The site on this YlxR family protein from Chloroflexota posed a problem of mixed chemistry. Its largely helical surface placed several arginines close to a glutamate, glutamines and small nonpolar residues, so a binder had to accommodate both signs of charge and satisfy the polar groups it covered. The binder was an antibody Fv. All structures and binding outcomes described here were computed, and none was measured.

Target sequence: MTRSTAKSKKSKRKPRHVPKRTCVGCRRVDEKRALIRVVRRPDGVFVDPTGKMPGRGAYLHDDPACWERGLQGALARALKTELTTEDQQRLQTFAATLKAHPAEEPDA

Starting Fv: VH: EVTLKESGPALVKPTQTLTLTCTFSGFSFLKDMATVGWIRQPPGKALEWLANIYALDSKVYNPSLKNRLTISKDTSKNQVVLTMTNMDPVDTATYYCARNNELGIKVWGQGTMVTVSS VL: DIQMTQSPSSLSASVGDRVTITCLASEDISDYLAWYQQKPGKAPKLLIYAADSLESGVPSRFSGSGSGTDYTLTISSLQPEDFATYYCQQVYGLVWTFGGGTKVEIK

The two are predicted to dock like this:
């Protein structure tokens, strides 16, 4: 990490920005790598583990509270689609595998 | 039709633990991905959100009261239970349970008044 | 926590008046804002969600507007049944906060 200095005659390049996304569940911003991508595809809505599947994406923490809020409507809004019964079941099954993070204060 | 009804004691002494039960009908937690929450309102004062419990059993508490609150659900009885420890006269309020989603509070119970006094 | 500052705390108005109530969030809440009406002795009732979406069954004289941190509830022509206390609420994240309320009284 490089800090700029007020009087540097040999200033370094501006630090590179780390990609960030908003979790659609808790609405907190986090690094993209800390979030799970969910993608809208022609045949449904899926978890995208690689982050490379084509389609409109939305992001959620791996925390079950974020997914519960996502499944109530936040994912559908972010992806601009309705979740089918099959989509809902697939995503709920995935969310049920998640474990709450041991944090001193839960994220909003 | 969704309904929720609060039950519990009308009078609690200081230091005691309050237990409130919300009995609901017209939805299920998993089928509807429902959230049930608790809100209170001291007489003549503003609404204060207390806690939410989610379909997959996630729980979120008002941080200012986190160490005093416990929320749980019994899906076989269509009930949600709120427990609040170390009650004080300032906790005198009407307590509501409600069905929520990510955009707000859709259906409210009628509320139950809890007075905390000696 | 996101603080919600609601103003005014009370107002007096006549039937037919246009009434506006404002809510300021301490940070950008991206339209995650709901408005509620509460009559004495009754539970609150949802009026508006997502800042500007009218709940089913709510009269069209109620409207919501704003974005970012600044939000407004408008009653275009006040009716006798609209004398009540109004609350805003942010639902941006997992921790929710109500505004302090606005009591609308008959002049």
């Amino acid at each position: 990490m490089t800090r700029s200095t007020a009087k540097s005659k040999k200033s370094k390049r501006k630090p590179r920005h780390v990609p960030k996304r908003t979790c659609v569940g808790c609405r907190r911003v986090d690094e993209k790598r800390a979030l799970i991508r969910v993608v809208r595809r022609p045949d449904g809505v899926f978890v995208d583990p690689t982050g490379k599947m084509p389609g409109r994406g939305a992001y959620l923490h791996d925390d079950p509270a974020c997914w519960e809020r996502g499944l109530q409507g936040a994912l559908a809004r972010a992806l601009k689609t309705e979740l089918t019964t099959e989509d809902q079941q697939r995503l709920q099954t995935f969310a049920a595998t998640l474990k709450a993070h041991p944090a001193e204060e839960p994220d909003a | 039709e969704v309904t929720l009804k609060e039950s519990g004691p009308a009078l609690v002494k200081p230091t005691q633990t309050l237990t409130l039960t919300c009995t609901f009908s017209g939805f299920s937690f998993l089928k509807d991905m429902a959230t049930v929450g608790w809100i209170r309102q001291p007489p003549g004062k503003a609404l204060e959100w207390l806690a939410n419990i989610y379909a997959l059993d996630s729980k979120v508490y008002n941080p200012s009261l986190k160490n005093r609150l416990t929320i749980s659900k019994d899906t076989s009885k269509n009930q949600v239970v709120l427990t609040m420890t170390n009650m004080d006269p300032v906790d005198t309020a009407t307590y509501y349970c409600a069905r929520n989603n990510e955009l707000g509070i859709k259906v409210w119970g009628q509320g139950t008044m809890v007075t905390v006094s000696s | 926590d996101i603080q919600m500052t609601q103003s005014p705390s009370s107002l007096s108005a006549s039937v037919g008046d246009r009434v506006t109530i404002t809510c300021l969030a301490s940070e950008d809440i991206s339209d995650y804002l709901a408005w509620y009406q509460q009559k004495p002795g009754k539970a609150p009732k949802l009026l508006i969600y997502a800042a500007d979406s009218l709940e089913s069954g709510v009269p069209s004289r109620f409207s919501g507007s704003g974005s970012g941190t600044d939000y407004t509830l408008t009653i275009s022509s006040l009716q006798p049944e609209d004398f009540a206390t109004y609350y805003c609420q942010q639902v941006y994240g997992l921790v929710w906060t109500f505004g302090g309320g606005t009591k609308v009284e008959i002049k």

Heavy- and light-chain residues carry the prefixes H: and L:, and target residues carry none. Numbering runs sequentially along each chain rather than by an antibody scheme. Each variant was made from, and compared with, the best design so far, called the template.

## Variant 1: L:Y92F

L:Y92F was predicted to leave binding essentially unchanged and was not kept. With or without its hydroxyl, this CDR-L3 residue lay against Arg27 and made a backbone hydrogen bond to Arg69.

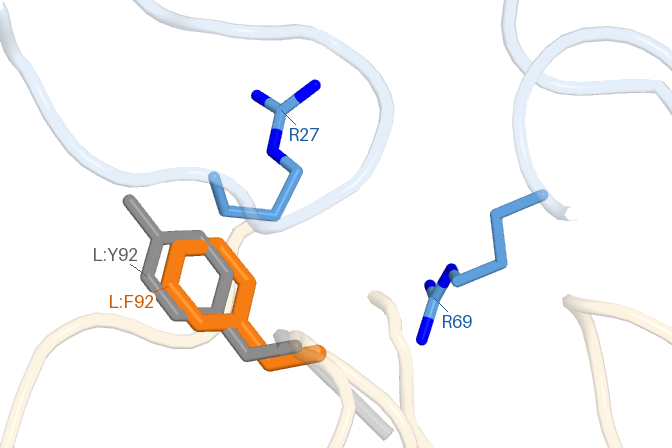
L:Y92F beside Arg27 and Arg69, with the old side chain in gray, the new one in orange and target residues in blue. In every panel, a dashed line is a polar contact in that particular model; the text goes by what most predictions agree on, which may be fewer bonds.

## Variant 2: H:E102D

Shortening a CDR-H3 acid with H:E102D was predicted to improve binding, and the variant became the template. The glutamate had touched Arg69, Gln72 and Gly73, with a backbone hydrogen bond to Arg69. Aspartate still touched Arg69 and Gln72, moved its backbone bond to Gln72, hydrogen-bonded to the Ala74 backbone and formed a salt bridge with Arg77. The shorter side chain apparently put the same charge where it could find partners.

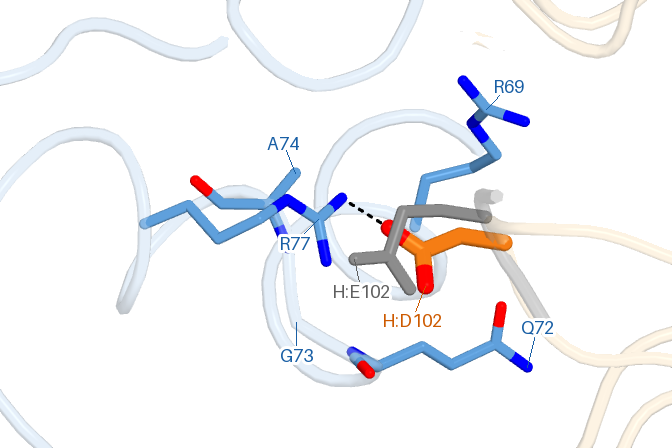
H:E102D with Arg69, Gln72, Gly73, Ala74 and Arg77.

## Variant 3: H:L30E

Predicted binding hardly moved with H:L30E in CDR-H1, so the template stood. Leucine had only grazed Gln92, and glutamate made no lasting contact, as suits a peripheral position. A backbone hydrogen bond from H:Ser58 to Glu68 was lost without evident cost.

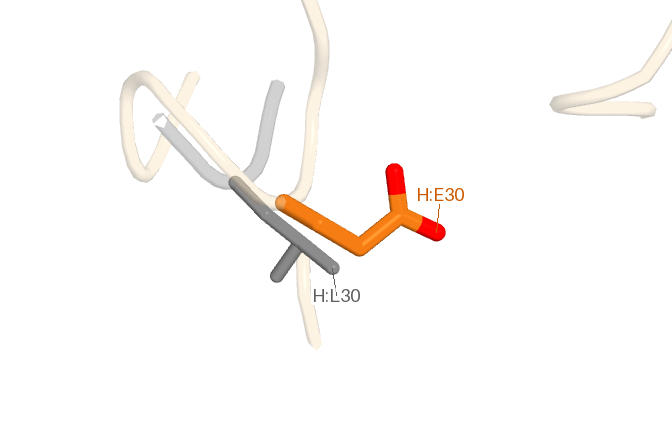
H:L30E, with no target residue near enough to be drawn.

## Variant 4: L:Y92F

On the template containing H:Asp102, L:Y92F was predicted to improve binding and was carried forward. Phenylalanine again preserved the contact with Arg27 and the backbone bond to Arg69, while H:Tyr54 gained a contact with Arg69. The local contacts did not explain why a previously neutral change now helped; its effect may have depended on the surrounding interface.

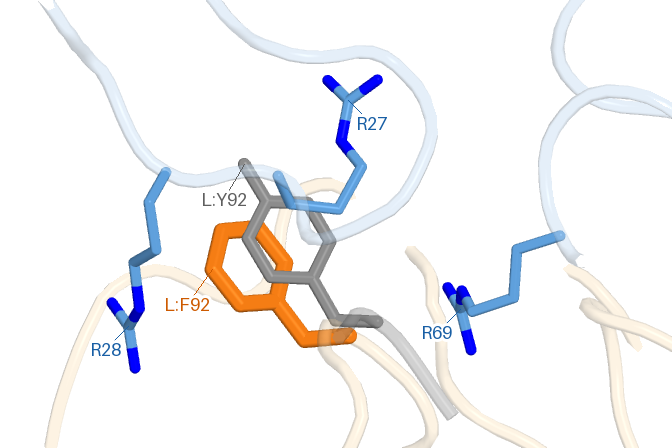
L:Y92F with Arg27, Arg28 and Arg69.

## Variant 5: H:L56E

H:L56E in CDR-H2 was predicted to impair binding severely and was rejected. Leucine had rested against Glu68 and Ala95 while its backbone hydrogen-bonded to Glu68. The variant could not be placed reliably on the target, so repulsion between the new carboxylate and Glu68 remained only a plausible cause.

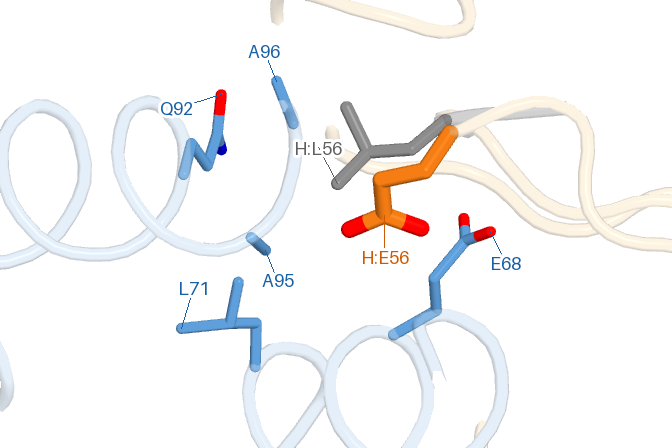
H:L56E laid onto the earlier design's pose, with Glu68, Leu71, Gln92, Ala95 and Ala96.

## Variant 6: H:L56K

The opposite charge, introduced by H:L56K, was also predicted to impair binding severely. No dependable pose emerged, although lysine might in principle have paired with Glu68. Since both charges failed, the likelier common cause was the loss of leucine's nonpolar packing against the helices. Leucine stayed.

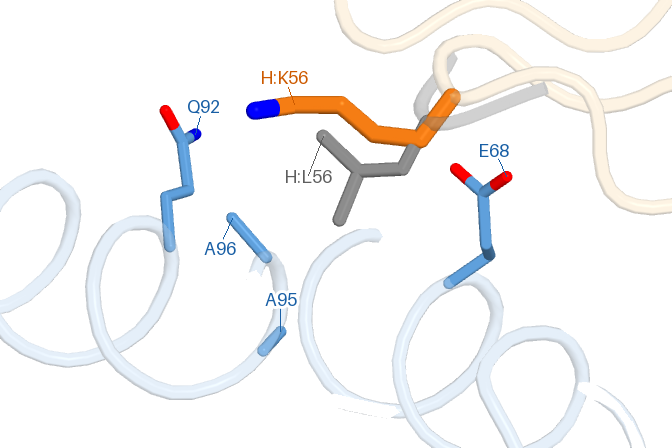
H:L56K with Glu68, Gln92, Ala95 and Ala96.

## Variant 7: L:F92E

L:F92E greatly impaired predicted binding and was discarded. Phenylalanine had supplied a surface for Arg27 and a backbone bond to Arg69, whereas the glutamate variant gave no trustworthy model of the complex. An aromatic ring can lie broadly against an arginine, and a complementary charge seemed unable to replace that contact.

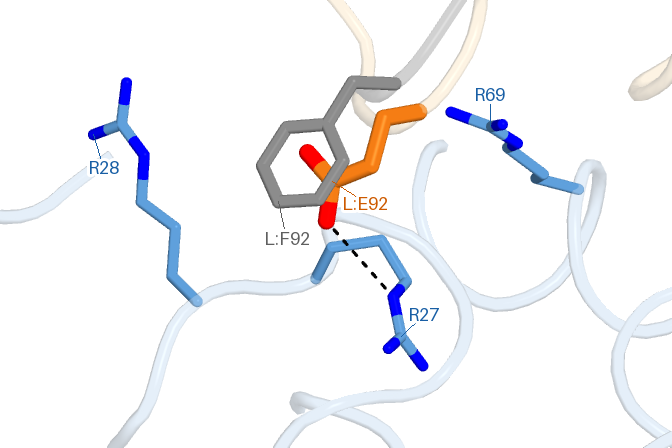
L:F92E with Arg27, Arg28 and Arg69.

## Variant 8: H:L103E

With H:L103E in CDR-H3, binding was predicted to stay about the same, and leucine was retained. Both residues lay against Arg77, and glutamate added a salt bridge to it. The cost of stripping water from the charges may have offset their attraction.

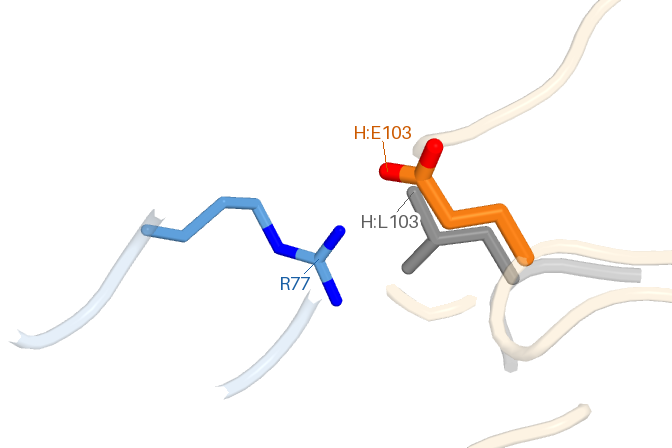
H:L103E beside Arg77.

## Variant 9: L:V91A

The CDR-L3 change L:V91A was predicted to be neutral and was not adopted. The residue's backbone hydrogen bond switched from Arg69 to Arg27, which also gained a salt bridge with H:Asp102 and a backbone bond from L:Phe92. H:Asp57 added a backbone bond to Glu68, while H:Asp102 stopped packing against Gln72. Here, additional polar contacts brought no net predicted benefit.

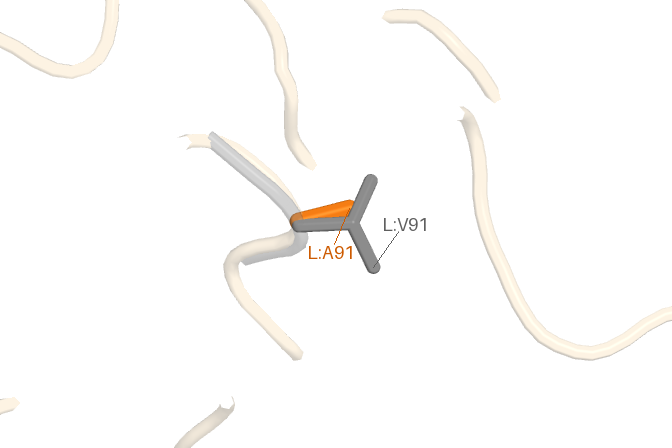
L:V91A, with no target residue close enough to be shown.

## Variant 10: H:D102Q

H:D102Q was predicted to impair binding sharply, leaving the template in place. Aspartate had engaged Arg69, Gln72, the Ala74 backbone and Arg77; with glutamine, the pose was too uncertain to assign contacts. Glutamine is both longer and uncharged, so the loss probably reflected some combination of poorer fit and the missing salt bridge.

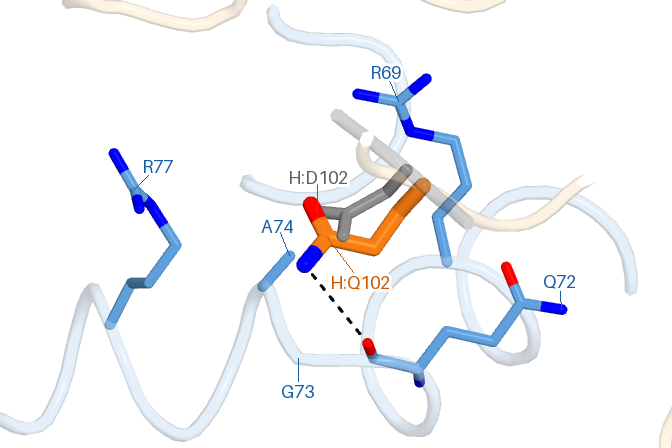
H:D102Q with Arg69, Gln72, Gly73, Ala74 and Arg77.

## Variant 11: H:T35S

Removing a methyl group from CDR-H1 with H:T35S was predicted to improve binding, and the change entered the template. Serine kept threonine's hydrogen bond to Gln72. Elsewhere, H:Met33 came to pack against Gln72, H:Asp57 made a backbone bond to Glu68 and H:Asp102 formed a salt bridge with Arg27, while L:Leu94 lost contact with Ala65. The smaller side chain may have let the loops settle more favorably around the helix.

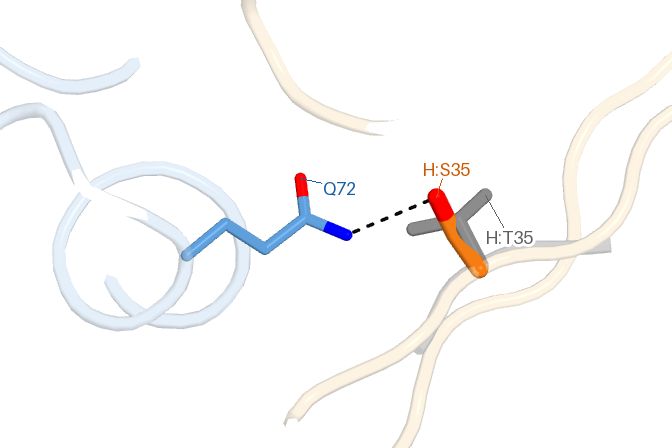
H:T35S beside Gln72.

## Variant 12: L:Y32F

L:Y32F in CDR-L1 made no appreciable difference to predicted binding, and tyrosine remained. Either ring rested against Arg27, suggesting that the hydroxyl contributed little. H:Leu56 picked up a contact with Ala95 without apparent benefit.

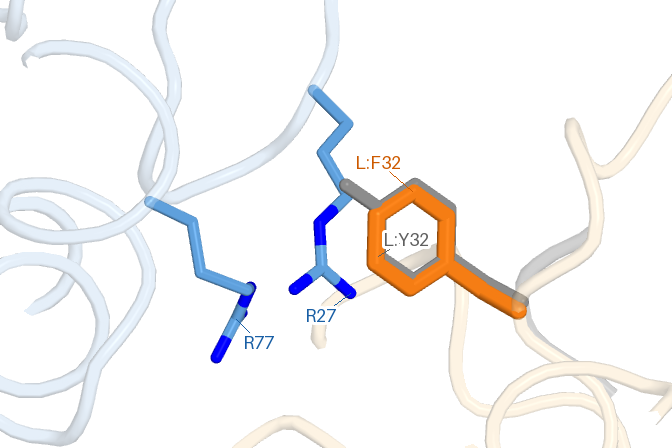
L:Y32F with Arg27 and Arg77.

## Variant 13: H:S58K

H:S58K in CDR-H2 was predicted to impair binding substantially and was dropped. Serine had hydrogen-bonded to both Glu68 and the Ala65 backbone. Lysine kept the packing against these residues and a backbone bond to Glu68, but lost the bonds made by the hydroxyl. Its new salt bridge with Glu104, near the target's C terminus, apparently could not compensate for that close polar fit.

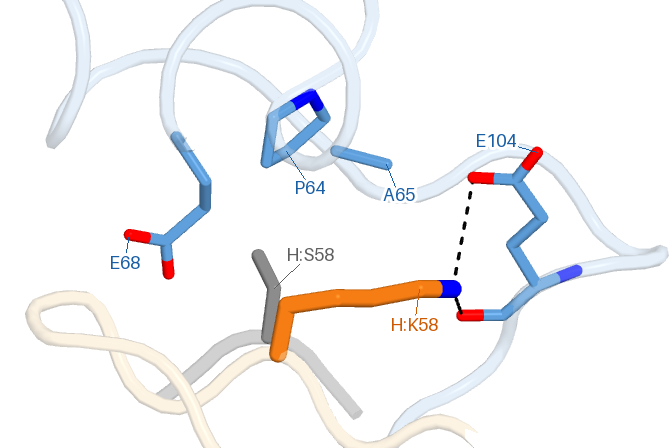
H:S58K with Pro64, Ala65, Glu68 and Glu104.

## Variant 14: L:V91S

L:V91S was predicted to impair binding, so valine was kept. Of valine's backbone bonds to Arg27 and Arg69, serine retained only the latter. Arg27 also lost its salt bridge with H:Asp102 and its backbone bond from L:Phe92, and H:Met33 no longer packed against Gln72, although H:Leu56 reached Ala95. Because alanine had been tolerated on an earlier template, polarity seemed a likelier cause than small size.

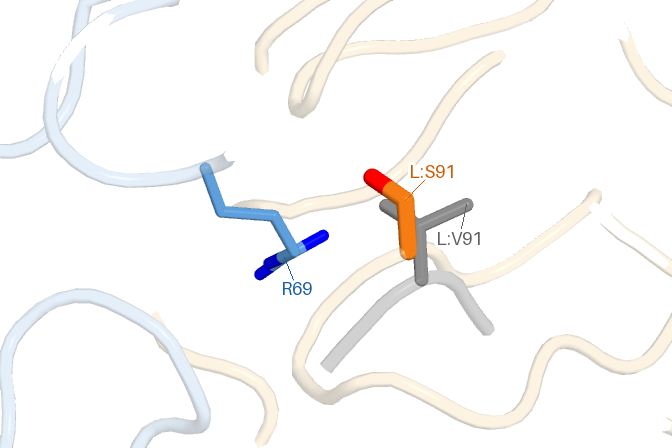
L:V91S beside Arg69.

## Variant 15: H:S35Y

Predicted binding was greatly impaired by H:S35Y, which was rejected. Tyrosine pressed against Arg69 and Gln72 in place of serine's hydrogen bond to Gln72. H:Met33 lost its backbone bond to Gln72, and H:Tyr54 lost contact with both Arg69 and Gln72. The ring probably crowded out its neighbors, consistent with the preference for serine over threonine.

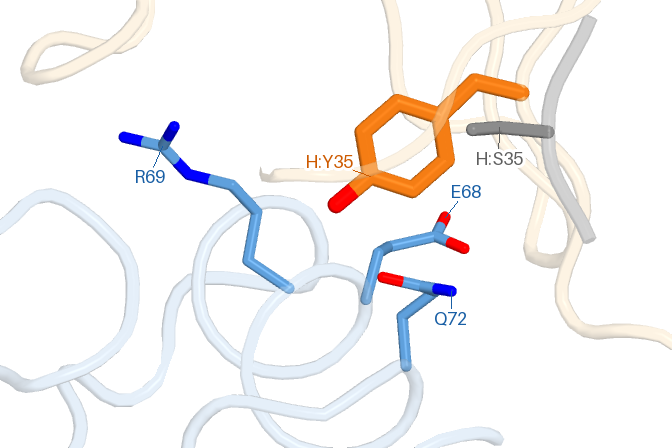
H:S35Y with Glu68, Arg69 and Gln72.

## Variant 16: H:Y54R

The CDR-H2 change H:Y54R was predicted to impair binding heavily and was not retained. Tyrosine had spanned Glu68, Arg69 and Gln72. Arginine still touched Glu68 and hydrogen-bonded to Gln72, but brought a positive charge close to Arg69. Gln72 lost its packing with H:Met33 and its bond to H:Ser35, and H:Ser58 gained contact with Pro64 while losing its bond to the Ala65 backbone. Repulsion and loss of the ring may both have disturbed this network.

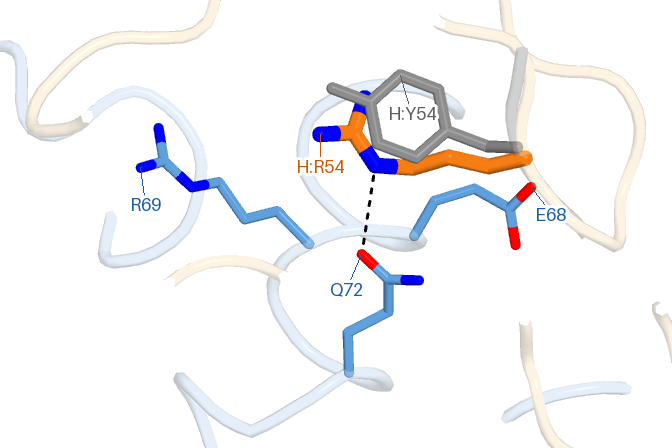
H:Y54R with Glu68, Arg69 and Gln72.

## Variant 17: H:D102W

H:D102W was predicted to impair binding, and aspartate stayed. Tryptophan spread across Arg69, Gln72, Gly73, Ala74 and Arg77 and hydrogen-bonded with Gln72, but gave up the salt bridges to Arg27 and Arg77. Backbone bonds to Arg27 from this position and L:Val91 also disappeared, as did the contacts of H:Tyr54 with Arg69 and H:Leu103 with Arg77, while L:Leu94 regained Ala65. Broad packing may have partly replaced the charge, which would fit a milder penalty than glutamine incurred on an earlier template.

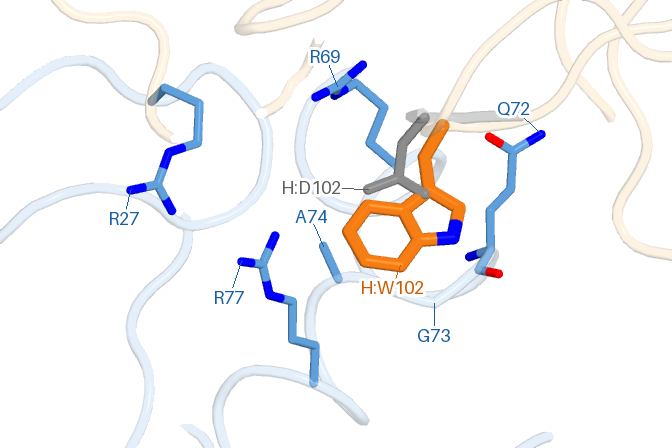
H:D102W with Arg27, Arg69, Gln72, Gly73, Ala74 and Arg77.

## Variant 18: L:F92D

L:F92D was predicted to impair binding severely and was set aside. Aspartate still touched Arg27 and formed salt bridges with it and Arg3, but lacked phenylalanine's backbone bonds to Arg27 and Arg69. Arg27 gained a hydrogen bond from L:Ser30 while losing its salt bridge with H:Asp102 and its bond to L:Val91, and H:Asp102 bonded to the Ala74 backbone. Together with the glutamate result, this suggested that an acid could not support the arrangement that a ring maintained.

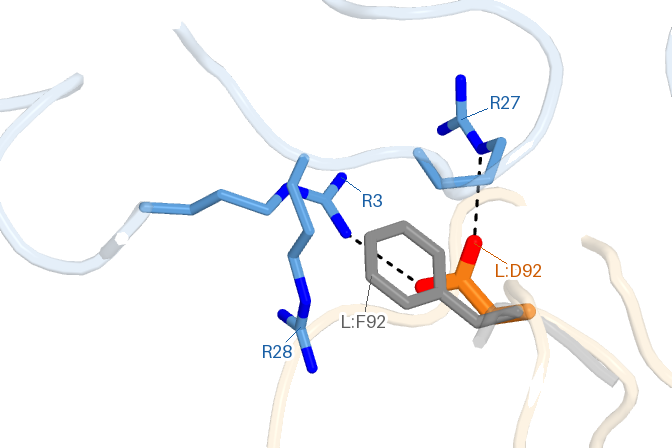
L:F92D with Arg3, Arg27 and Arg28.

## The resulting design

The best design overall was H:T35S/H:E102D/L:Y92F, and these changes together were predicted to improve binding greatly over the start.

Final Fv: VH: EVTLKESGPALVKPTQTLTLTCTFSGFSFLKDMASVGWIRQPPGKALEWLANIYALDSKVYNPSLKNRLTISKDTSKNQVVLTMTNMDPVDTATYYCARNNDLGIKVWGQGTMVTVSS VL: DIQMTQSPSSLSASVGDRVTITCLASEDISDYLAWYQQKPGKAPKLLIYAADSLESGVPSRFSGSGSGTDYTLTISSLQPEDFATYYCQQVFGLVWTFGGGTKVEIK

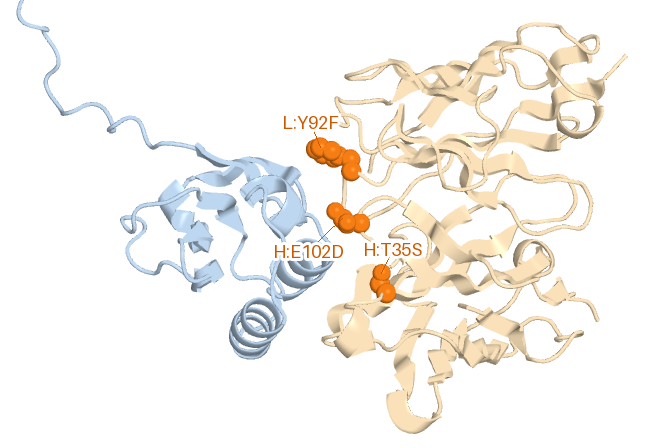
The whole final complex, with the target in pale blue, the binder in pale orange and side chains that differ from the start as orange spheres.

In this confidently modelled interface, CDR-H2 surrounded Glu68 with backbone hydrogen bonds from H:Ala55 through H:Ser58. H:Met33 and H:Ser35 held Gln72, with the methionine also covering Glu68, Leu71 and Gln92. The backbone of L:Val91 through L:Gly93 bonded to Arg69, L:Leu94 lay against Cys26 and Arg69, and L:Glu27 paired with Arg28.

The predictions favored a short acid at H:102 to bridge Arg27 and Arg77, and small hydroxyl side chains at H:35 and H:58 for Gln72 and Glu68. They also favored aromatic rings at H:54 and L:92, leucine over a charged residue at H:56, and a small nonpolar residue at L:91. Positions H:30, H:103 and L:32 tolerated the single change tried at each. The choices to avoid were bulk at H:35, long basic residues at H:54 or H:58, glutamine or tryptophan at H:102, serine at L:91 and acids at L:92. Although the site was rich in arginine, a new salt bridge was no guarantee of better predicted binding, and the favored side chains were those that preserved the surrounding packing and hydrogen bonds.